# Replacements in a nanobody aimed at a DUF3870 protein

The target is a DUF3870 domain-containing protein from Eubacteriales.

Target sequence: MDYSPDTVFITGQARPAKEDAISLVHGVFYLGLIVDRKTGRIEDAQCNTILPMTDRFVHSLIVGKRLVEDMEELEKIIRSRYFALTQRALLASLKDARNQYLNLCRREEKI

Starting nanobody, numbered sequentially along the chain: QVQLVESGGGLVQPGRSLRLSCAASGYTVRINYNAWYRQAPGKQRELVASILPGGRTYYADSVKGRFTISRDNGKNTVYLQMNSLKPEDTAVYYCNVDGKGYWGQGTQVTVSS

All structures and outcomes here are computed predictions, not experimental measurements.

## Step 1: isoleucine 31 to tyrosine, arginine 56 to glutamine

The Tyr31/Gln56 variant should bind less tightly than the starting design. In the starting binder, the backbone of Ile31 in CDR1 hydrogen-bonds to target Arg106. Arg56 in CDR2 lies against target Lys38 and Thr39, hydrogen-bonds to Tyr101 and the Lys38 backbone, and forms a salt bridge with Glu69. Glutamine cannot supply that charge, a possible reason the variant finds no reliable pose.

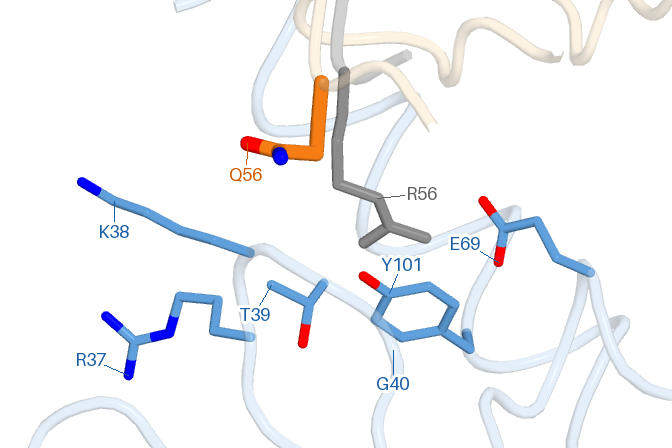
Arginine 56 to glutamine near target Lys38, Thr39, Glu69 and Tyr101, with the old side chain gray, the new one orange and target residues blue. Dashes in these pictures mark polar contacts in a single prediction; only those that persist from model to model count as bonds in the text.

## Step 2: proline 53 to asparagine, aspartate 98 to tyrosine

At first pass, Asn53 with Tyr98 seems to hurt predicted binding. The binder's Pro53 rests on Cys105 and Arg106 of a target helix, while Asp98 in CDR3 has no steady partner. Losing a rigid, nonpolar ring may explain the uncertain docking, though Tyr98 could also contribute.

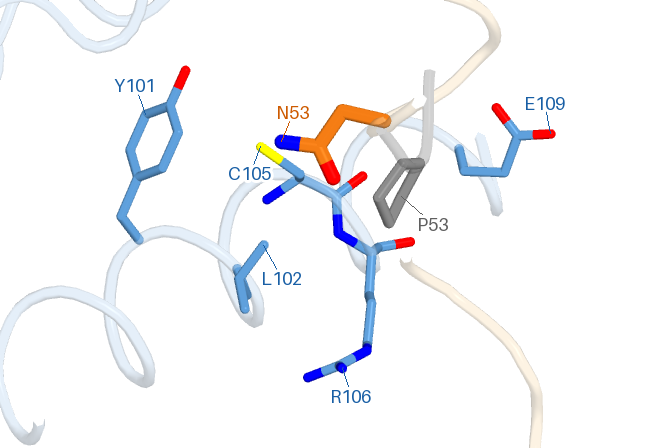
Proline 53 to asparagine, laid onto the earlier pose beside target Cys105 and Arg106.

## Step 3: serine 50 to asparagine, glycine 54 to phenylalanine

The model suggests that Asn50 and Phe54 lower affinity. In the binder's CDR2, Ser50 only grazes target Glu69, and the Gly54 backbone hydrogen-bonds to target Glu109. Both replacements add bulk, which may crowd the loop, and no convincing pose emerges.

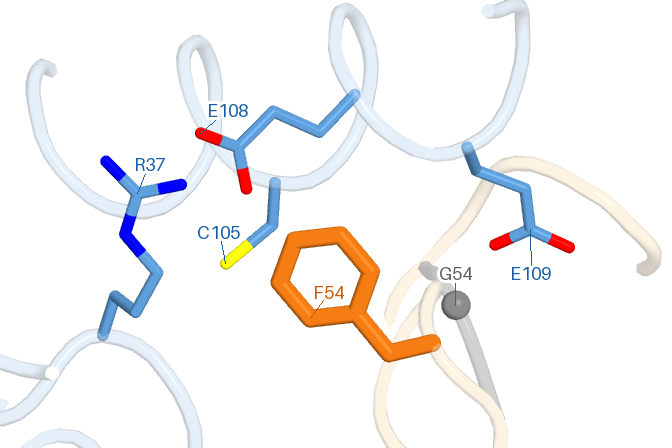
Glycine 54 to phenylalanine near target Cys105, Glu108 and Glu109.

## Step 4: arginine 30 to asparagine, leucine 52 to glycine

With Asn30 and Gly52, the binder is predicted to bind worse. Its Arg30 brushes target Glu109, and Leu52 sits loosely among target Val68, Glu69, Tyr101 and Leu102. These light contacts hardly explain why the pose becomes unreliable, although glycine could leave a gap and loosen CDR2.

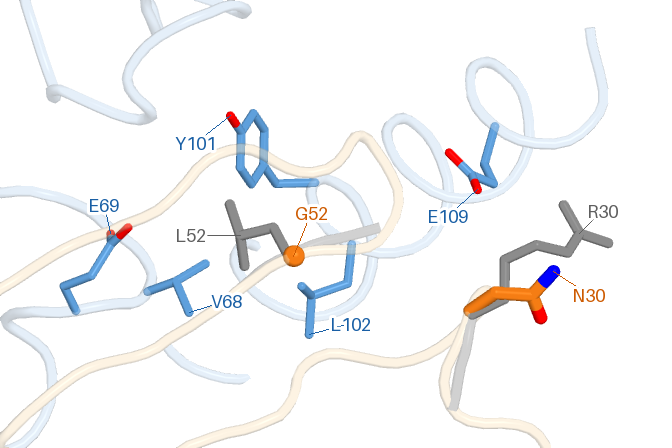
Leucine 52 to glycine and arginine 30 to asparagine, laid onto the earlier pose near target Glu69, Tyr101 and Glu109.

## Step 5: serine 50 to threonine, aspartate 98 to glycine

The short version for Thr50 with Gly98: weaker predicted binding. The variant cannot be placed with confidence, yet the binder's Ser50 was only skimming target Glu69 and Asp98 had no lasting contact. The contacts offer no clear explanation.

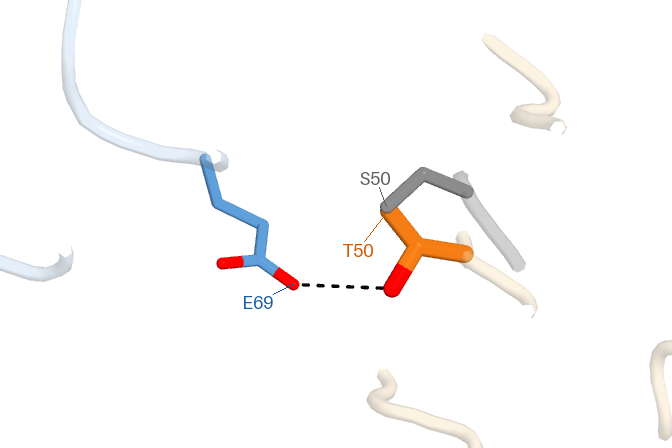
Serine 50 to threonine beside target Glu69.

## Step 6: leucine 52 to arginine, arginine 56 to tyrosine

With Arg52 and Tyr56, the binder outperforms the starting design in the predictions. Where Leu52 made glancing contact, Arg52 forms a salt bridge with target Glu69 and both hydrogen-bonds to and leans on Tyr101. It thus takes over much of the work of Arg56. Tyr56 stays against target Lys38 and adds a hydrogen bond to Glu108.

The framework's Arg45 loses its salt bridge to target Glu72, but the relocated arginine and new ring apparently outweigh that. Both replacements are carried forward.

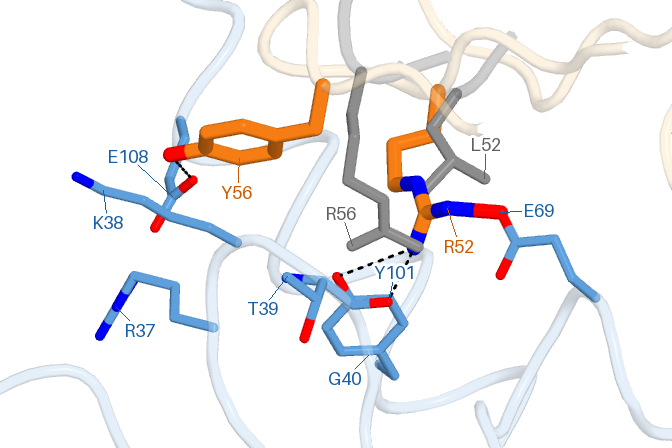
Leucine 52 to arginine and arginine 56 to tyrosine among target Lys38, Glu69, Tyr101 and Glu108.

## Step 7: tyrosine 56 to lysine, glycine 99 to leucine

The Lys56/Leu99 variant should bind less tightly than the best design so far. The binder's Lys56 loses tyrosine's hydrogen bond to target Glu108 and scarcely reaches Lys38, whose like charge may repel it. Binder position 99 has no steady contact either way. Elsewhere, Gln44 gains a hydrogen bond to target Lys76, while Ser50 loses one it had been making to Glu69.

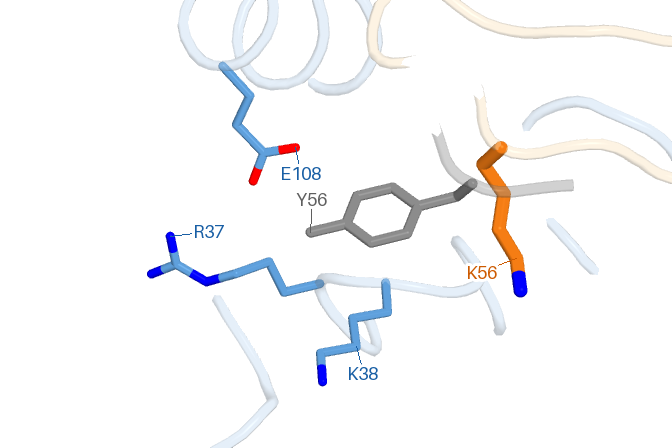
Tyrosine 56 to lysine near target Arg37, Lys38 and Glu108.

## Step 8: arginine 30 to glycine, glycine 54 to serine

On a quick look, Gly30 with Ser54 seems neutral for predicted binding. Both binder positions let go of target Glu109, and the pose shifts. Ile31 and Pro53 lose contacts with target Arg106, and Arg52 stops leaning on Tyr101. In exchange, Tyr33 engages target Glu69 and Leu102, and Tyr56 reaches Thr39. Gains and losses appear to cancel, and the pair is not kept.

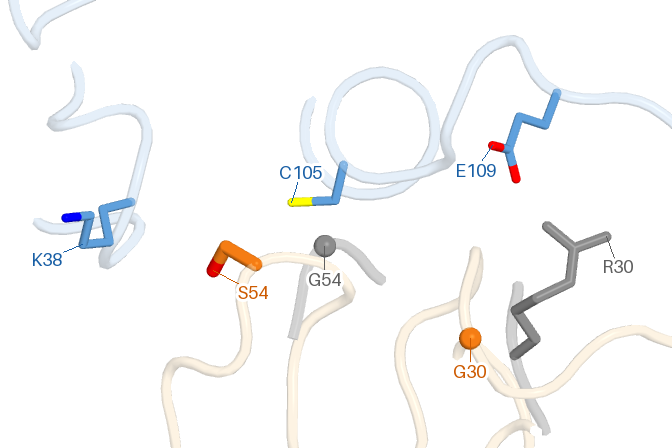
Glycine 54 to serine and arginine 30 to glycine near target Lys38, Cys105 and Glu109.

## Step 9: tyrosine 33 to phenylalanine, tyrosine 58 to valine

The model suggests that Phe33 and Val58 raise affinity. In CDR1, Phe33 keeps tyrosine's contacts with target Val68 and Glu69 without the hydroxyl. In CDR2, the smaller Val58 stays on target Arg66 and trades Glu69 for Thr39.

Trimming these side chains may let the binder settle closer: Ser50 now presses against target Glu69, Arg52 reaches Cys105, and Asp98 forms a salt bridge with Arg106. Tyr56 gives up its hydrogen bond to target Glu108. Both replacements stay.

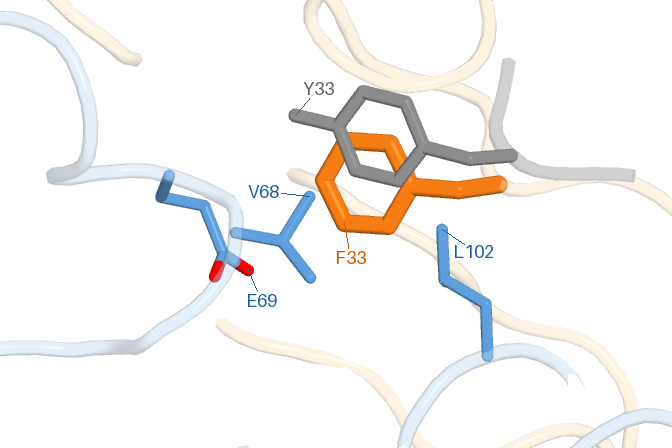
Tyrosine 33 to phenylalanine beside target Val68, Glu69 and Leu102.

## Step 10: glycine 54 to aspartate, aspartate 98 to asparagine

With Asp54 and Asn98, the binder is expected to bind worse. Asp54 loses the backbone hydrogen bond to target Glu109, perhaps through charge repulsion. Neutral Asn98 rests on target Leu102 but cannot keep the Arg106 salt bridge. Although the binder's Phe33 gains contacts along the target helix, Arg52 releases Tyr101 and Arg30 leaves Glu109.

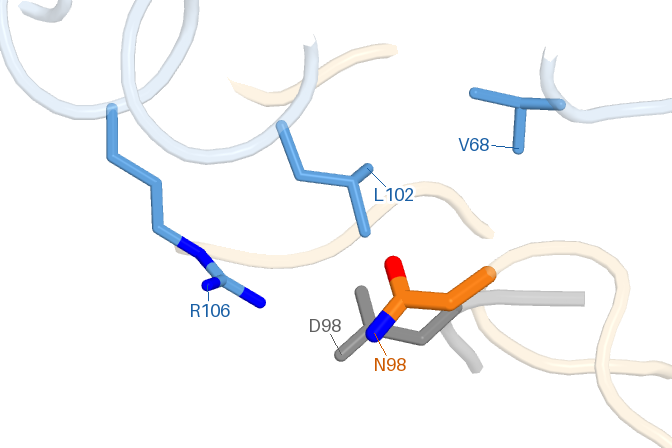
Aspartate 98 to asparagine near target Val68, Leu102 and Arg106.

## Step 11: serine 50 to threonine, tyrosine 56 to leucine

In short, Thr50 with Leu56 gives much weaker predicted binding, with no dependable pose. The binder's Ser50 had been hydrogen-bonded snugly to target Glu69, where threonine's extra methyl may not fit. Leucine also lacks the flat face that Tyr56 lays against target Lys38. Either could be responsible.

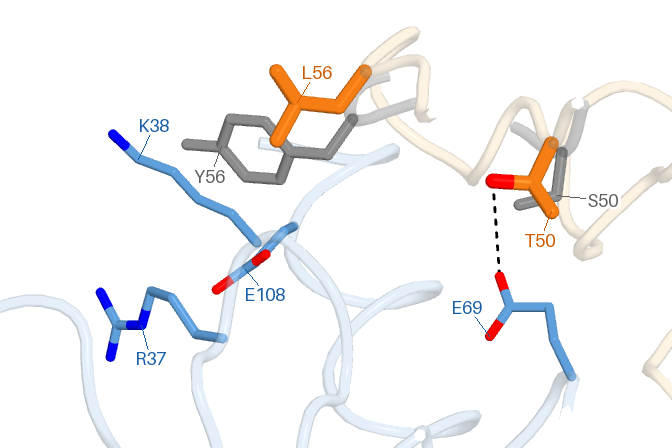
Tyrosine 56 to leucine and serine 50 to threonine near target Lys38 and Glu69.

## Step 12: serine 50 to arginine, glycine 55 to valine

With Arg50 and Val55, the modelled binder falls far short of the best design so far and docks unreliably. Arginine might seem to suit target Glu69, but the binder's Arg52 already pairs with it, and Ser50's spot may be too tight. Gly55 only brushes target Glu109, though valine there could strain the CDR2 turn.

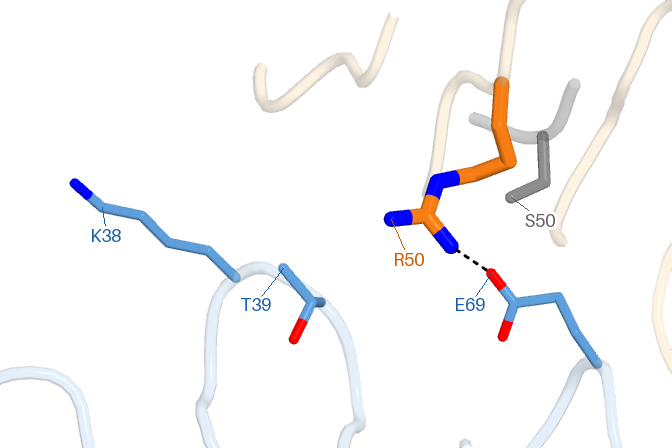
Serine 50 to arginine near target Lys38, Thr39 and Glu69.

## Step 13: phenylalanine 33 to histidine

The His33 variant should bind more tightly than the best design so far. Histidine keeps a ring against target Val68 and Glu69, reaches Leu102, and adds a hydrogen bond to Glu69. A polar ring seems well suited to this partly greasy, partly charged patch. In the binder's CDR3, Asp98 now touches target Leu102 and the Gly99 backbone hydrogen-bonds to target Arg98, while Arg52 in CDR2 no longer leans on Tyr101. His33 is carried forward.

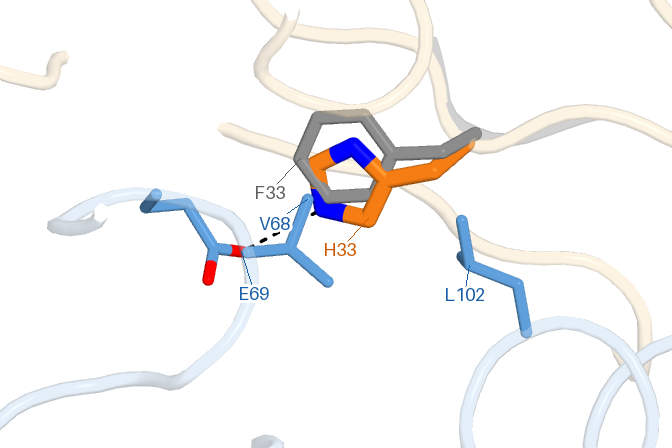
Phenylalanine 33 to histidine beside target Val68, Glu69 and Leu102.

## Step 14: glycine 54 to tyrosine, lysine 100 to glutamate

A first pass suggests that Tyr54 with Glu100 badly hurts predicted binding. The binder's Lys100 makes only fleeting contact with target Arg98, so an acid there might look attractive. But tyrosine puts a large ring where the Gly54 backbone meets target Glu109. As with Phe54, no trustworthy pose results, which hints at crowding, though neither ring is tested alone.

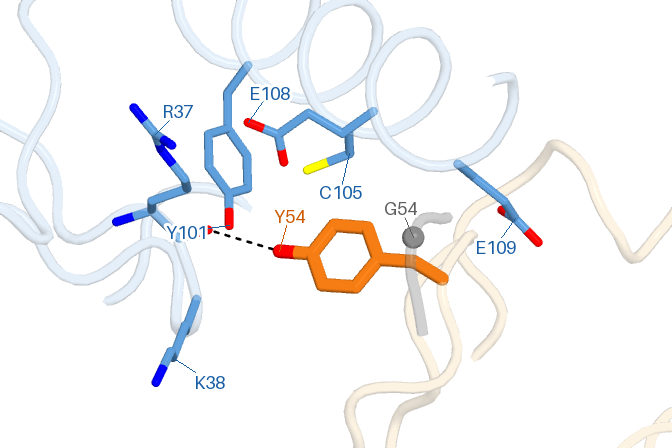
Glycine 54 to tyrosine near target Cys105, Glu108 and Glu109.

## Step 15: serine 50 to phenylalanine, glycine 99 to glutamate

The model suggests that Phe50 and Glu99 leave affinity far lower, without a credible pose. Phenylalanine cannot make the hydrogen bond from the binder's Ser50 to target Glu69, and it needs much more room. Glutamate may also disturb the backbone shape that lets Gly99 bond to target Arg98.

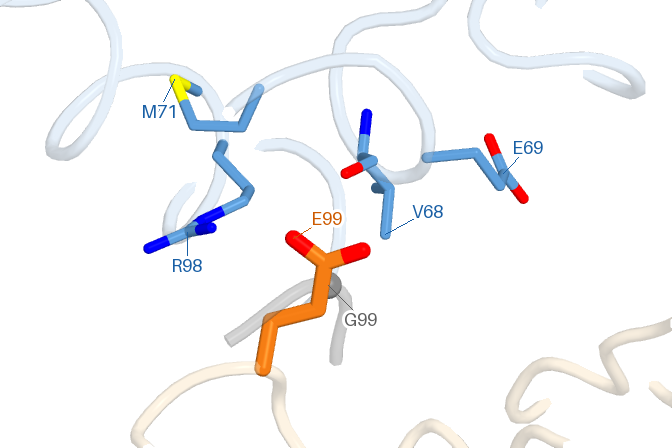
Glycine 99 to glutamate near target Val68, Glu69 and Arg98.

## Step 16: aspartate 98 to proline

With Pro98, the binder is predicted to bind far worse. Its Asp98 had been touching target Leu102 and forming a salt bridge with Arg106. Proline removes the charge and constrains the CDR3 backbone, and in this His33 design no well-defined pose remains.

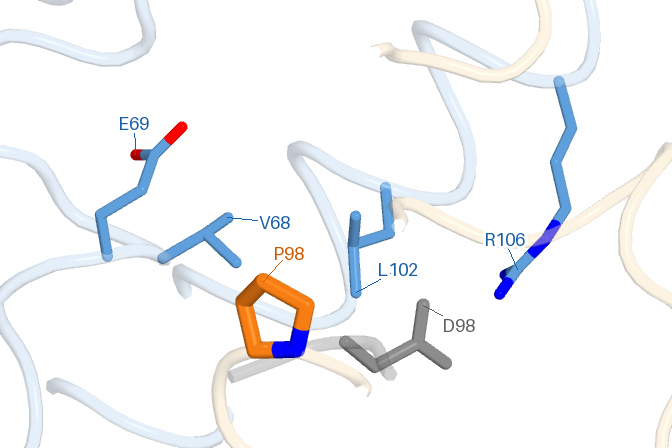
Aspartate 98 to proline, laid onto the earlier pose near target Leu102 and Arg106.

## Step 17: asparagine 32 to tyrosine

The short version for Tyr32: binding is expected to weaken. The new CDR1 ring lies against target Arg106, which Asn32 only grazed, but the binder's Arg52 loses contact with Cys105. The added bulk may gain a local contact at the expense of the fit nearby.

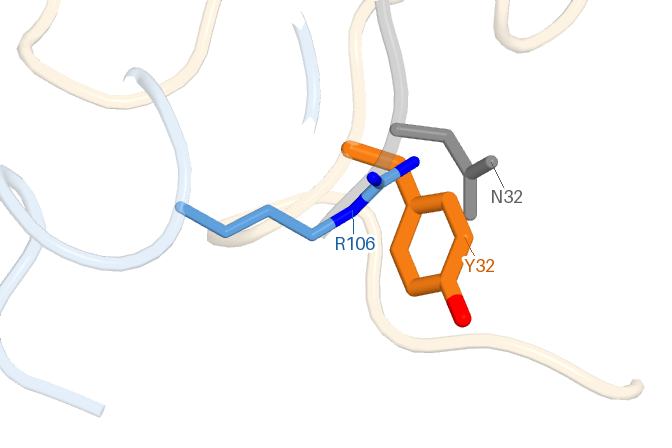
Asparagine 32 to tyrosine beside target Arg106.

## Step 18: histidine 33 to phenylalanine, aspartate 98 to proline

With Phe33 and Pro98, the binder is predicted to outperform the best design so far. Phe33 gives up histidine's hydrogen bond to target Glu69 and nestles among Val68, Tyr101 and Leu102. Pro98 leaves target Leu102 and Arg106 for Val68. The binder's Asn32 now hydrogen-bonds to Arg106, and Pro53 reaches Leu102. Meanwhile, binder Tyr37 and Gly99 lose hydrogen bonds to the target, and Arg52 loses its packing against Thr39.

Each replacement alone is unfavorable: Phe33 trailed His33 when position 98 was aspartate, and Pro98 fared very poorly beside His33. Together they seem to form a nonpolar cluster around target Val68, and both are kept.

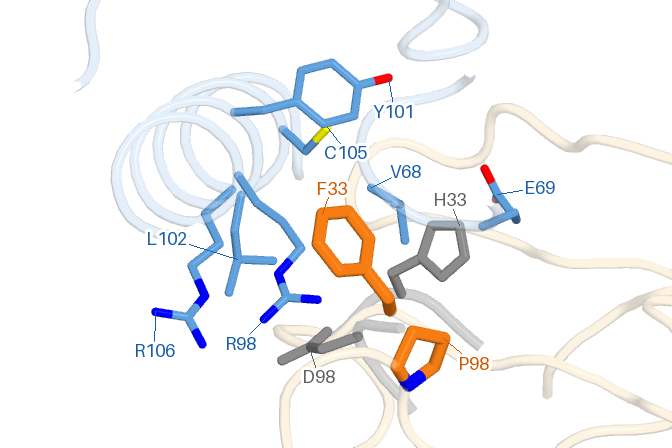
Histidine 33 to phenylalanine and aspartate 98 to proline among target Val68, Tyr101, Leu102 and Arg106.

## The final design

The best design overall comes from step 18 and carries Phe33, Arg52, Tyr56, Val58 and Pro98. It is predicted to bind far better than the start, with moderate confidence in the modelled interface.

Final sequence: QVQLVESGGGLVQPGRSLRLSCAASGYTVRINFNAWYRQAPGKQRELVASIRPGGYTVYADSVKGRFTISRDNGKNTVYLQMNSLKPEDTAVYYCNVPGKGYWGQGTQVTVSS

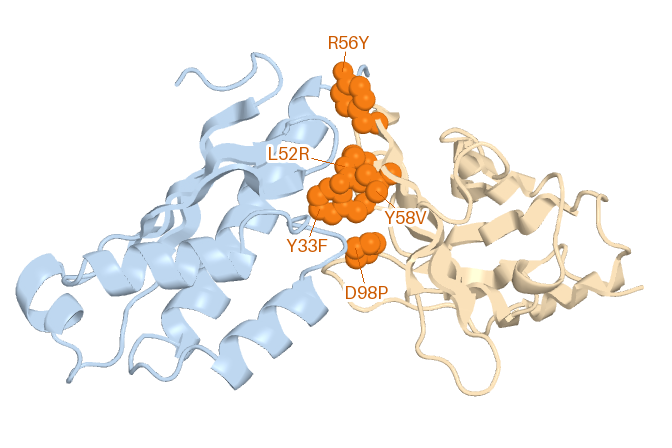
The final complex, with the target pale blue, the binder pale orange and the side chains that differ from the start as orange spheres.

## What this target wants from a binder

The predictions favor a CDR2 built around target Glu69. Binder position 50 suits a small serine that hydrogen-bonds to it. Position 52 suits an arginine that pairs with its charge while hydrogen-bonding to Tyr101 and the backbone of Lys38 and Thr39. Alongside, Tyr56 offers a flat ring to target Lys38, and compact Val58 fits against Thr39, Arg66 and Glu69.

Target Val68, Tyr101, Leu102 and Cys105 favor nonpolar rings, supplied by the binder's Phe33, Pro53 and Pro98. Positions 33 and 98 are best chosen together: histidine with aspartate or, better still, phenylalanine with proline. At the edge, the binder's Asn32 and Ile31 backbone hold target Arg106, while Arg30, the Gly54 backbone and framework Arg71 engage Glu109.

The predictions argue against His33 with Pro98, and against tyrosine at 32. Less firmly, because these replacements come only in pairs, they disfavor anything larger than serine at 50, an aromatic or acidic side chain at 54, and swapping the ring at 56 for lysine or leucine.